# Designing a nanobody against OmpA

The target is outer membrane protein OmpA from Myroides guanonis.

Target sequence: MKQLQQVIATLFVLVTTMVSAQGPSVTLKGKVYDKESQEGIEQAEIRLYDNKGSVLTTVITNSIGEYQLELESEEKRFKVEAKAKDYNQAEVLIDKSKQGLVVDFGLYRQVLPIEKSHLPTIYFDFDSSFLTEKAKEELKQVVSFMNTNPTVKVRVNAHTDTRGSSDYNDWLSSRRAARVKKWLIENGGIEKERIEELYFGKTQLSNSCKDGILCSKEQHQENRRCDFEIVTR

Starting nanobody, numbered sequentially along the chain: QVQLQESGGGLVQPGGSLRLSCAASGTYSMSSNVGWYRQAPGKERELVASIARGYAIAYAESVEGRFTISRDNVKNTLYLQMNSLKPEDTAMYYCRDIYRSSWGQGTQVTVSS

Folding the sequences together gives this model.
Amino acid sequence: MKQLQQVIATLFVLVTTMVSAQGPSVTLKGKVYDKESQEGIEQAEIRLYDNKGSVLTTVITNSIGEYQLELESEEKRFKVEAKAKDYNQAEVLIDKSKQGLVVDFGLYRQVLPIEKSHLPTIYFDFDSSFLTEKAKEELKQVVSFMNTNPTVKVRVNAHTDTRGSSDYNDWLSSRRAARVKKWLIENGGIEKERIEELYFGKTQLSNSCKDGILCSKEQHQENRRCDFEIVTR
Amino acid sequence: QVQLQESGGGLVQPGGSLRLSCAASGTYSMSSNVGWYRQAPGKERELVASIARGYAIAYAESVEGRFTISRDNVKNTLYLQMNSLKPEDTAMYYCRDIYRSSWGQGTQVTVSS
Repeated sequence: MKQLQQVIATLFVLVTTMVSAQGPSVTLKGKVYDKESQEGIEQAEIRLYDNKGSVLTTVITNSIGEYQLELESEEKRFKVEAKAKDYNQAEVLIDKSKQGLVVDFGLYRQVLPIEKSHLPTIYFDFDSSFLTEKAKEELKQVVSFMNTNPTVKVRVNAHTDTRGSSDYNDWLSSRRAARVKKWLIENGGIEKERIEELYFGKTQLSNSCKDGILCSKEQHQENRRCDFEIVTR
Repeated sequence: QVQLQESGGGLVQPGGSLRLSCAASGTYSMSSNVGWYRQAPGKERELVASIARGYAIAYAESVEGRFTISRDNVKNTLYLQMNSLKPEDTAMYYCRDIYRSSWGQGTQVTVSS
């Protein structure tokens, strides 16, 4: 009895170690701004996603386009998405860091739908960046518009369907944009300074045919495209 | 797979500048999400800066305001302008195609008196 009570009391004293909390969370902060004016965009939405595509948190930029959030997840990699009314959407993959991160988004204004309706969307065959004969006929309409409006600058936005890797689709969409720009210059006589090119891979679908959805060949065709925005007049 | 080649490293005094370049070989086009990482002796590799589609740019806080990442899609080249260099910036610097998880071979940056 006495010996057992001493052992219990001794073990009780040995269990007095303190448990300390782990170090602070990692801060992610930055600015969302209009790429052309350099002014901050108020009420832009920043969404943080885990590697499963689930939203971890959402924050809104302040009056000068600034935001801040804390990275509390154990994930090694995050997707950060910026979205604002009348602007293109942007995203970035970021590896978790032990130090804070500054992440800035420079967004371009999207043109009004009516301006977009004057310029045709052109389409590509599967796994191709080559211009079809139909695409070349549509590009003649783009050239005609730009000749009629000699101060206009256009943005070529290139896309893919969801099939294949993101890396490959980023490459393919960049080649689609480059071929369209080259055609407008060489066949249309448009000055290179009037043509801006962007590529989005499979991140800007025109329908619901994202990864994990079975879609028809026709639905995939809707995404293999370049569309045009009017940037300046 | 992807062959990324860094250049522009070297020995520089504190307060100096260097410009790193990363070129992709052949007909390969770097993905939309690419960046610079560094590894000091005895340390883990860490993110320095990354860029996505030319619209999203990330920096580690320790380099923000001193380093500038940029990309030339026509030349298929990634850059890191490093200004106001400190001894703590001494490391092997790696270019990474983040989507592909592909690395360059690295270029040494040494900041010492």

All structures and binding effects described here are computed predictions, not measurements.

## 1. A56->I

A56, in the binder's CDR2, rests against target V92 and F105. In the computational screen, A56->I is predicted to weaken binding greatly relative to the starting design, the first baseline. No reliable pose emerges. Isoleucine suits hydrophobic neighbors, but its branched side chain probably needs more room than they allow.

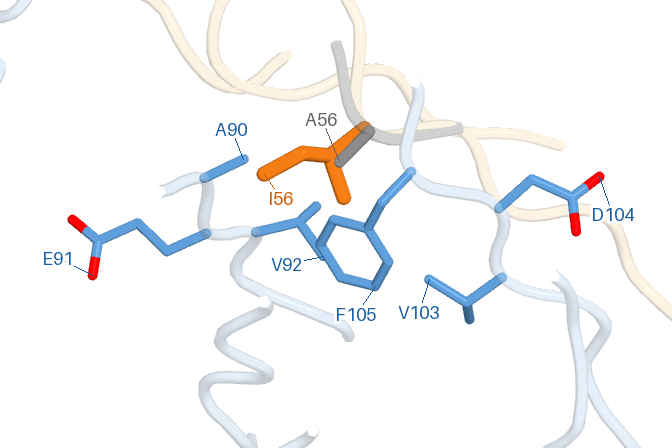
A56->I overlaid on the baseline pose near target V92 and F105, with the old side chain gray, the new one orange and target residues blue. Here and below, any dashes link polar atoms that lie close in one sampled model; only those that persist from model to model count as bonds in the text.

## 2. Y59->W + I98->E

Binder Y59 (CDR2) forms a backbone hydrogen bond with target V102, and the backbone of I98 (CDR3) bonds to target R77. With Y59->W + I98->E in place, the binder is predicted to fall far below the baseline. The model cannot place it with confidence. Either the bulky tryptophan or the new charge could be responsible.

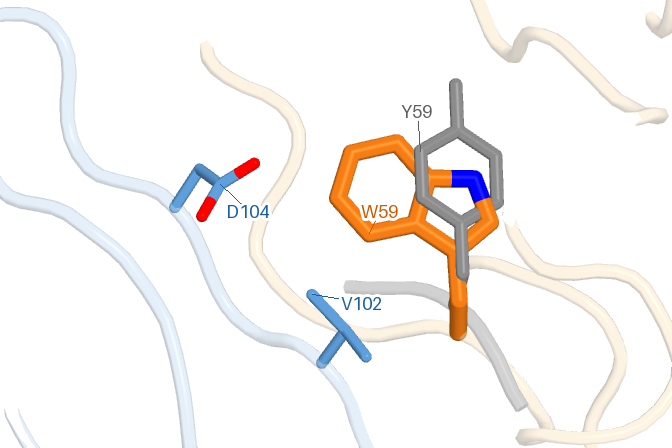
Y59->W overlaid on the baseline pose near target V102 and D104.

## 3. A52->L

Binder A52 (CDR2) lies against target V92. The A52->L mutant is modelled to engage the target far less strongly than the baseline. Again there is no dependable pose, suggesting that leucine is too large for the space beside V92.

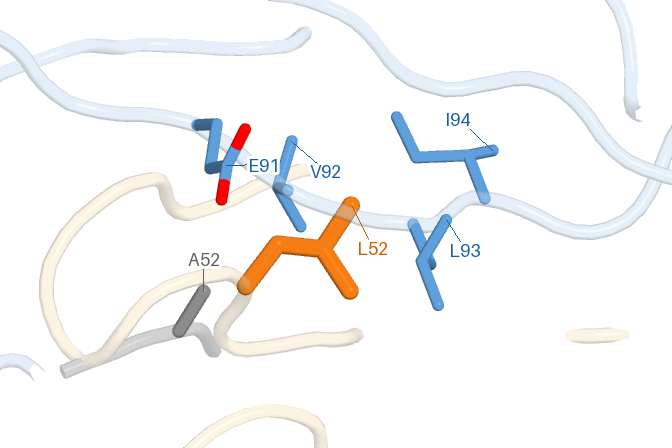
A52->L overlaid on the baseline pose near target V92 and L93.

## 4. S50->Y + Y55->A + Y99->L

In CDR2, binder S50 grazes target V92 and L93, while Y55 contacts target Y108 and L198 and bonds backbone to backbone with G106. Binder Y99 (CDR3) touches target L93 and D167. The predicted effect on binding is a probable impairment.

Binder Y50 now leans on target V92 and L93 and hydrogen-bonds to the L93 backbone. However, A55 keeps only its backbone bond, and L99 hardly reaches L93. Removing these aromatic rings may cost more than Y50 adds, although no mutation is isolated.

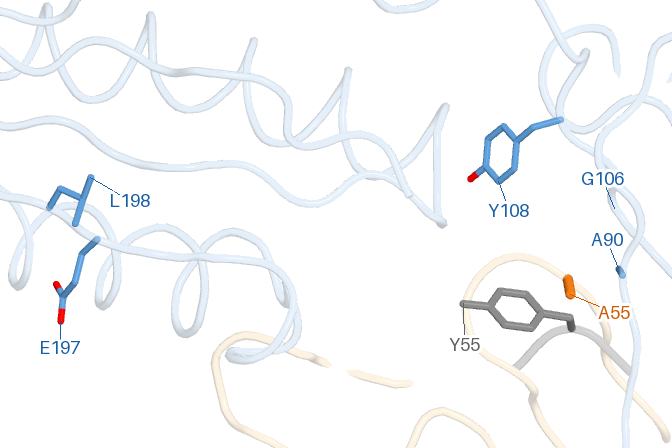
Y55->A near target G106, Y108 and L198.

## 5. S101->Y

Binder S101 (CDR3) only brushes target R77. With S101->Y, predicted engagement likely remains steady. The tyrosine lies against R77 and hydrogen-bonds to it, while binder S32 loses its packing against target D170. The changes may offset each other, and the baseline stands.

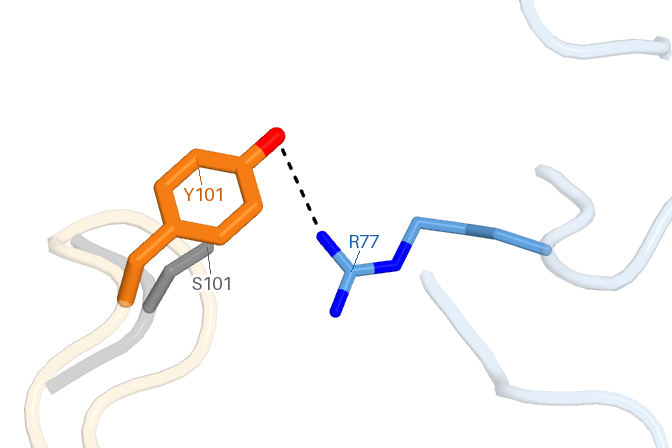
S101->Y beside target R77, with the old binder overlaid on the new pose.

## 6. I98->F

Binder I98 holds target R77 through a backbone hydrogen bond. The I98->F mutant shows better predicted binding and becomes the baseline.

The ring settles against target R77 and L93. Elsewhere, binder L47 reaches target I94, and binder S50 bonds to the L93 backbone. An aromatic face can cover both arginine and leucine side chains, which plausibly explains the gain.

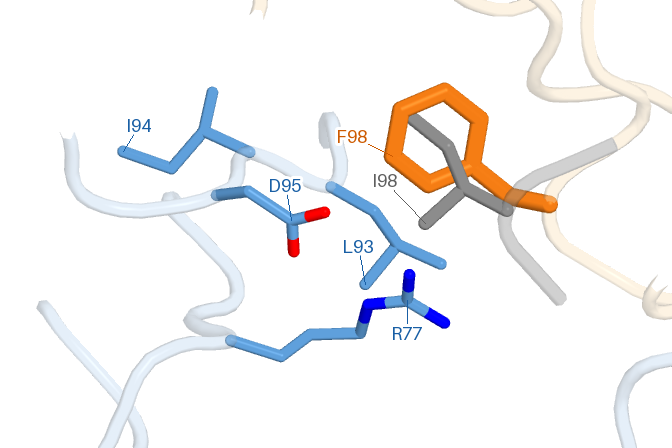
I98->F near target R77, L93 and I94.

## 7. A56->S

The methyl group of binder A56 meets target V92 and F105. In the screen, A56->S is predicted to weaken binding sharply. No credible pose is found. Serine is only slightly larger than alanine, so the likely problem is a hydroxyl buried among nonpolar groups. Together with A56->I, this suggests a site sensitive to both size and polarity.

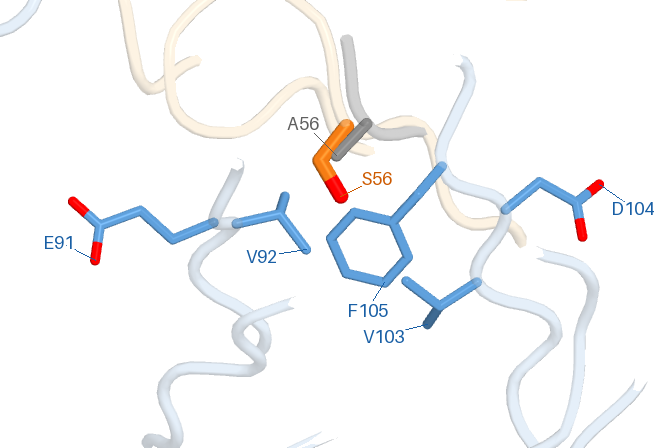
A56->S overlaid on the baseline pose near target V92 and F105.

## 8. I57->T + Y99->F

Binder I57 (CDR2) pairs its backbone with target D104, and binder Y99 touches target L93 and D167. With I57->T + Y99->F in place, the binder is predicted to outbind the baseline, and both mutations carry forward.

T57 preserves the backbone bond, and F99 keeps L93 but leaves D167. Binder R53 loses its salt bridge to target D170. The contacts do not explain the gain, and neither mutation can take sole credit.

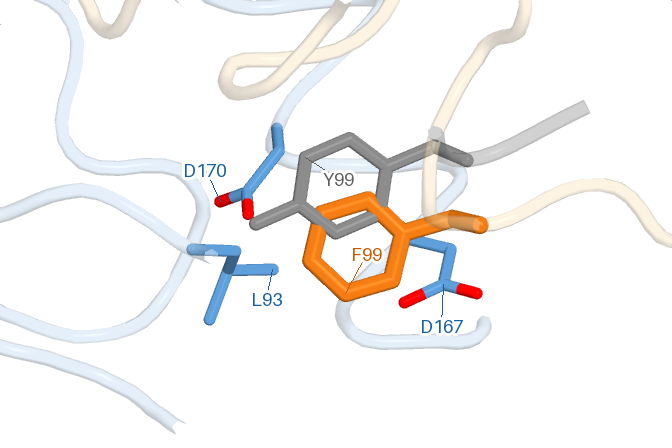
Y99->F near target L93, D167 and D170.

## 9. S29->Y + Y59->T + F98->Y

Binder S29 (CDR1) touches target W171, and Y59 pairs with the target V102 backbone. Binder F98 contacts target R77, L93 and I94, with a backbone bond to R77. This mutant is modelled to engage the target about as strongly as the baseline, which is retained.

Binder Y29 spreads across target D167, Y168 and W171, T59 keeps the backbone pairing, and Y98 adds a hydrogen bond to R77. Meanwhile, binder L47 and A58 lose contact with target I94 and V103, respectively. Such losses may cancel the gains.

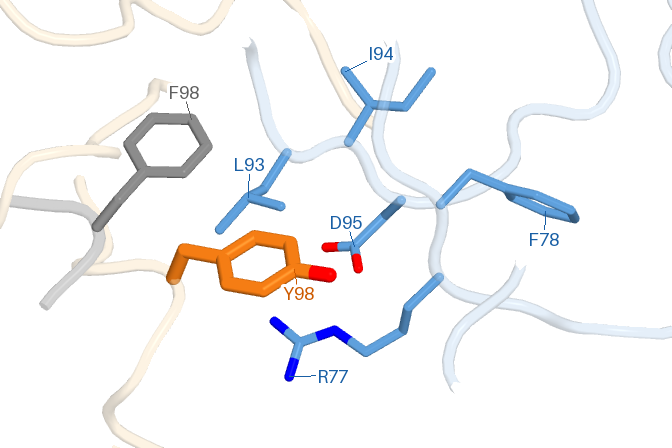
F98->Y near target R77, L93 and I94.

## 10. N33->Q + Y55->D + A58->V

Binder N33 (CDR1) touches target L93 and bonds to its backbone. Binder Y55 contacts target A90, Y108 and L198 and pairs with the G106 backbone, while binder A58 (CDR2) touches target V103. The prediction for binding is a probable improvement, making this mutant the baseline.

Q33 preserves the L93 interactions. D55 keeps the backbone bond and trades ring contacts for a salt bridge with target R155. V58 reaches target V92, I94, L101 and V103. Filling this hydrophobic patch and pairing opposite charges could both help, but their contributions cannot be separated.

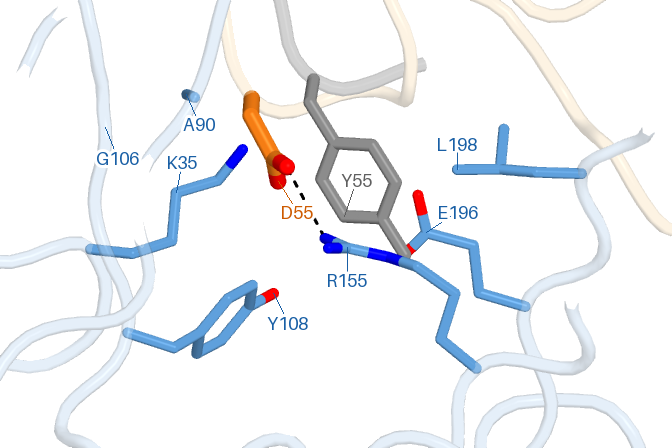
Y55->D near target G106, Y108 and R155.

## 11. D97->G

Binder D97 (CDR3) has no persistent contact with the target in the baseline. With D97->G, predicted engagement likely fades.

Glycine makes no lasting contact either. Binder S31 and S32 gain hydrogen bonds, but binder Y37, G54 and D55 lose theirs to target D95, K35 and G106, respectively. The effect seems indirect: glycine may loosen CDR3 and alter how the binder sits.

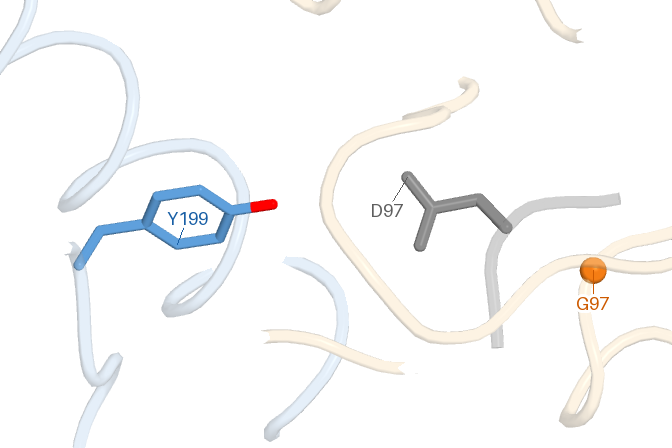
D97->G, with target Y199 drawn.

## 12. R53->Y + A56->R + Y59->M

Binder R53 (CDR2) forms a salt bridge with target E91 and touches F200. Binder A56 sits against target V92 and F105, and Y59 pairs with target V102. The mutant shows far poorer predicted binding than the baseline.

The binder adopts a different pose, with Y53 against target E196 and L198, R56 at target F200 and E229, and M59 without a stable partner. Given the earlier mutants at position 56, the large, charged arginine is the leading suspect, though it is not tested alone.

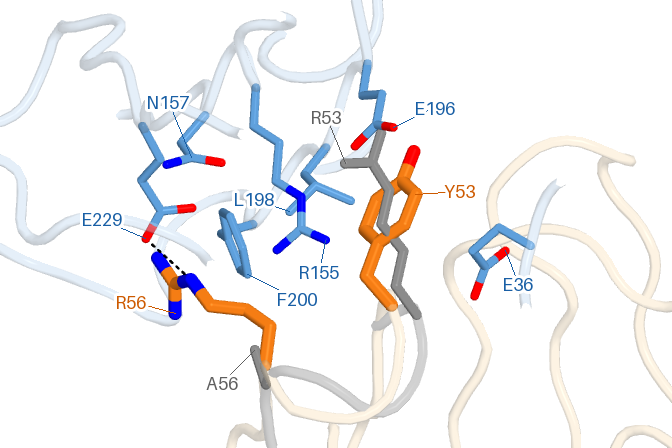
R53->Y + A56->R near target E196, L198, F200 and E229, with the old binder overlaid on the new pose.

## 13. S29->G

Binder S29 now only skims target S174. In the screen, S29->G is predicted to leave binding essentially unchanged, so the baseline stays. G29 grazes target W171, binder Y28 settles against W171, and binder R53 gains contact with target Y199. Position 29 seems peripheral, consistent with the neutral mutant containing tyrosine there.

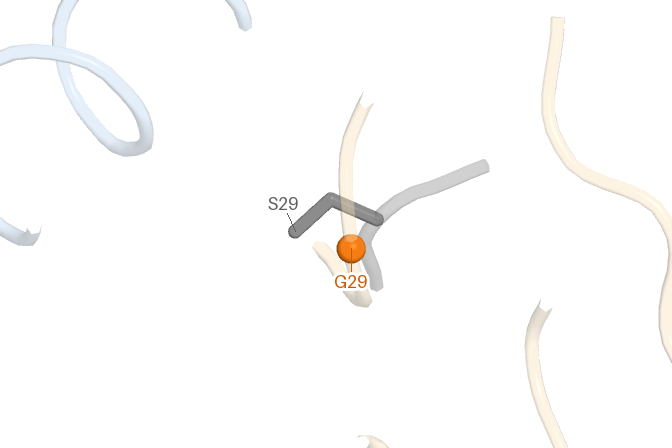
S29->G, with the old binder overlaid on the new pose and no target residue near enough to draw.

## 14. R53->Y + D55->L

Binder R53 and D55 form salt bridges with target E91 and R155, respectively. R53 also touches target F200, and D55 pairs with the target G106 backbone. With R53->Y + D55->L in place, the binder is predicted to roughly match the baseline, which is kept.

The pose shifts and both salt bridges disappear. Both new residues touch target P150, and L55 also covers target A90 and Y108 while retaining the G106 bond. Nonpolar contact apparently compensates for the lost charge pairs.

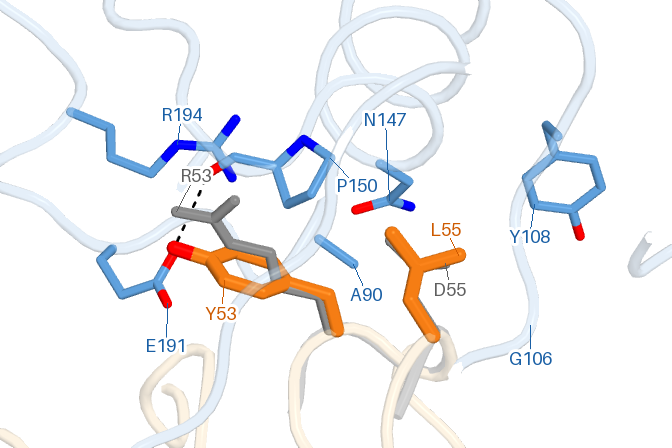
R53->Y + D55->L near target A90, Y108 and P150, with the old binder overlaid on the new pose.

## The resulting design

The best design is mutant 10, which carries N33->Q + Y55->D + I57->T + A58->V + I98->F + Y99->F. Its modelled interface is confident, and its predicted binding is far better than that of the starting nanobody.

Final sequence: QVQLQESGGGLVQPGGSLRLSCAASGTYSMSSQVGWYRQAPGKERELVASIARGDATVYAESVEGRFTISRDNVKNTLYLQMNSLKPEDTAMYYCRDFFRSSWGQGTQVTVSS

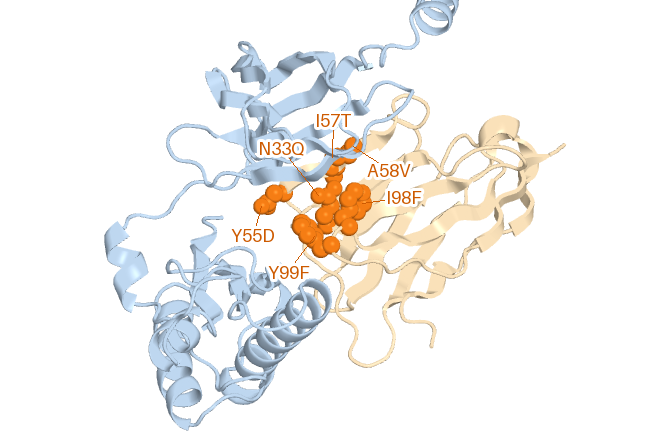
The final complex, with the target pale blue, the binder pale orange and side chains that differ from the start as orange spheres.

## What the predictions favor

The predictions favor a binder whose positions 55, 57 and 59 pair backbone to backbone with target G106, D104 and V102. Alongside them, keep alanine at binder positions 52 and 56, against target V92. Valine at 58 fits the hydrophobic patch of target V92, I94, L101 and V103, although it arrives with other mutations. Position 55 appears to accept either aspartate facing target R155 or a sizeable side chain facing target Y108.

Around target L93, the favored binder has glutamine or asparagine at 33 and aromatic rings at 98 and 99. Phenylalanine at 98 is the only gain isolated to a single mutation, though the final model shows only its backbone bond to target R77. Untested framework residues add polar anchors: binder Y37 to target D95, E46 and S62 to target Q99, and E61 to target K29.

The predictions argue against bulk at binder positions 52 and 56, polarity at 56 and glycine at 97. Extra contacts from positions 29 and 101 bring no evident benefit.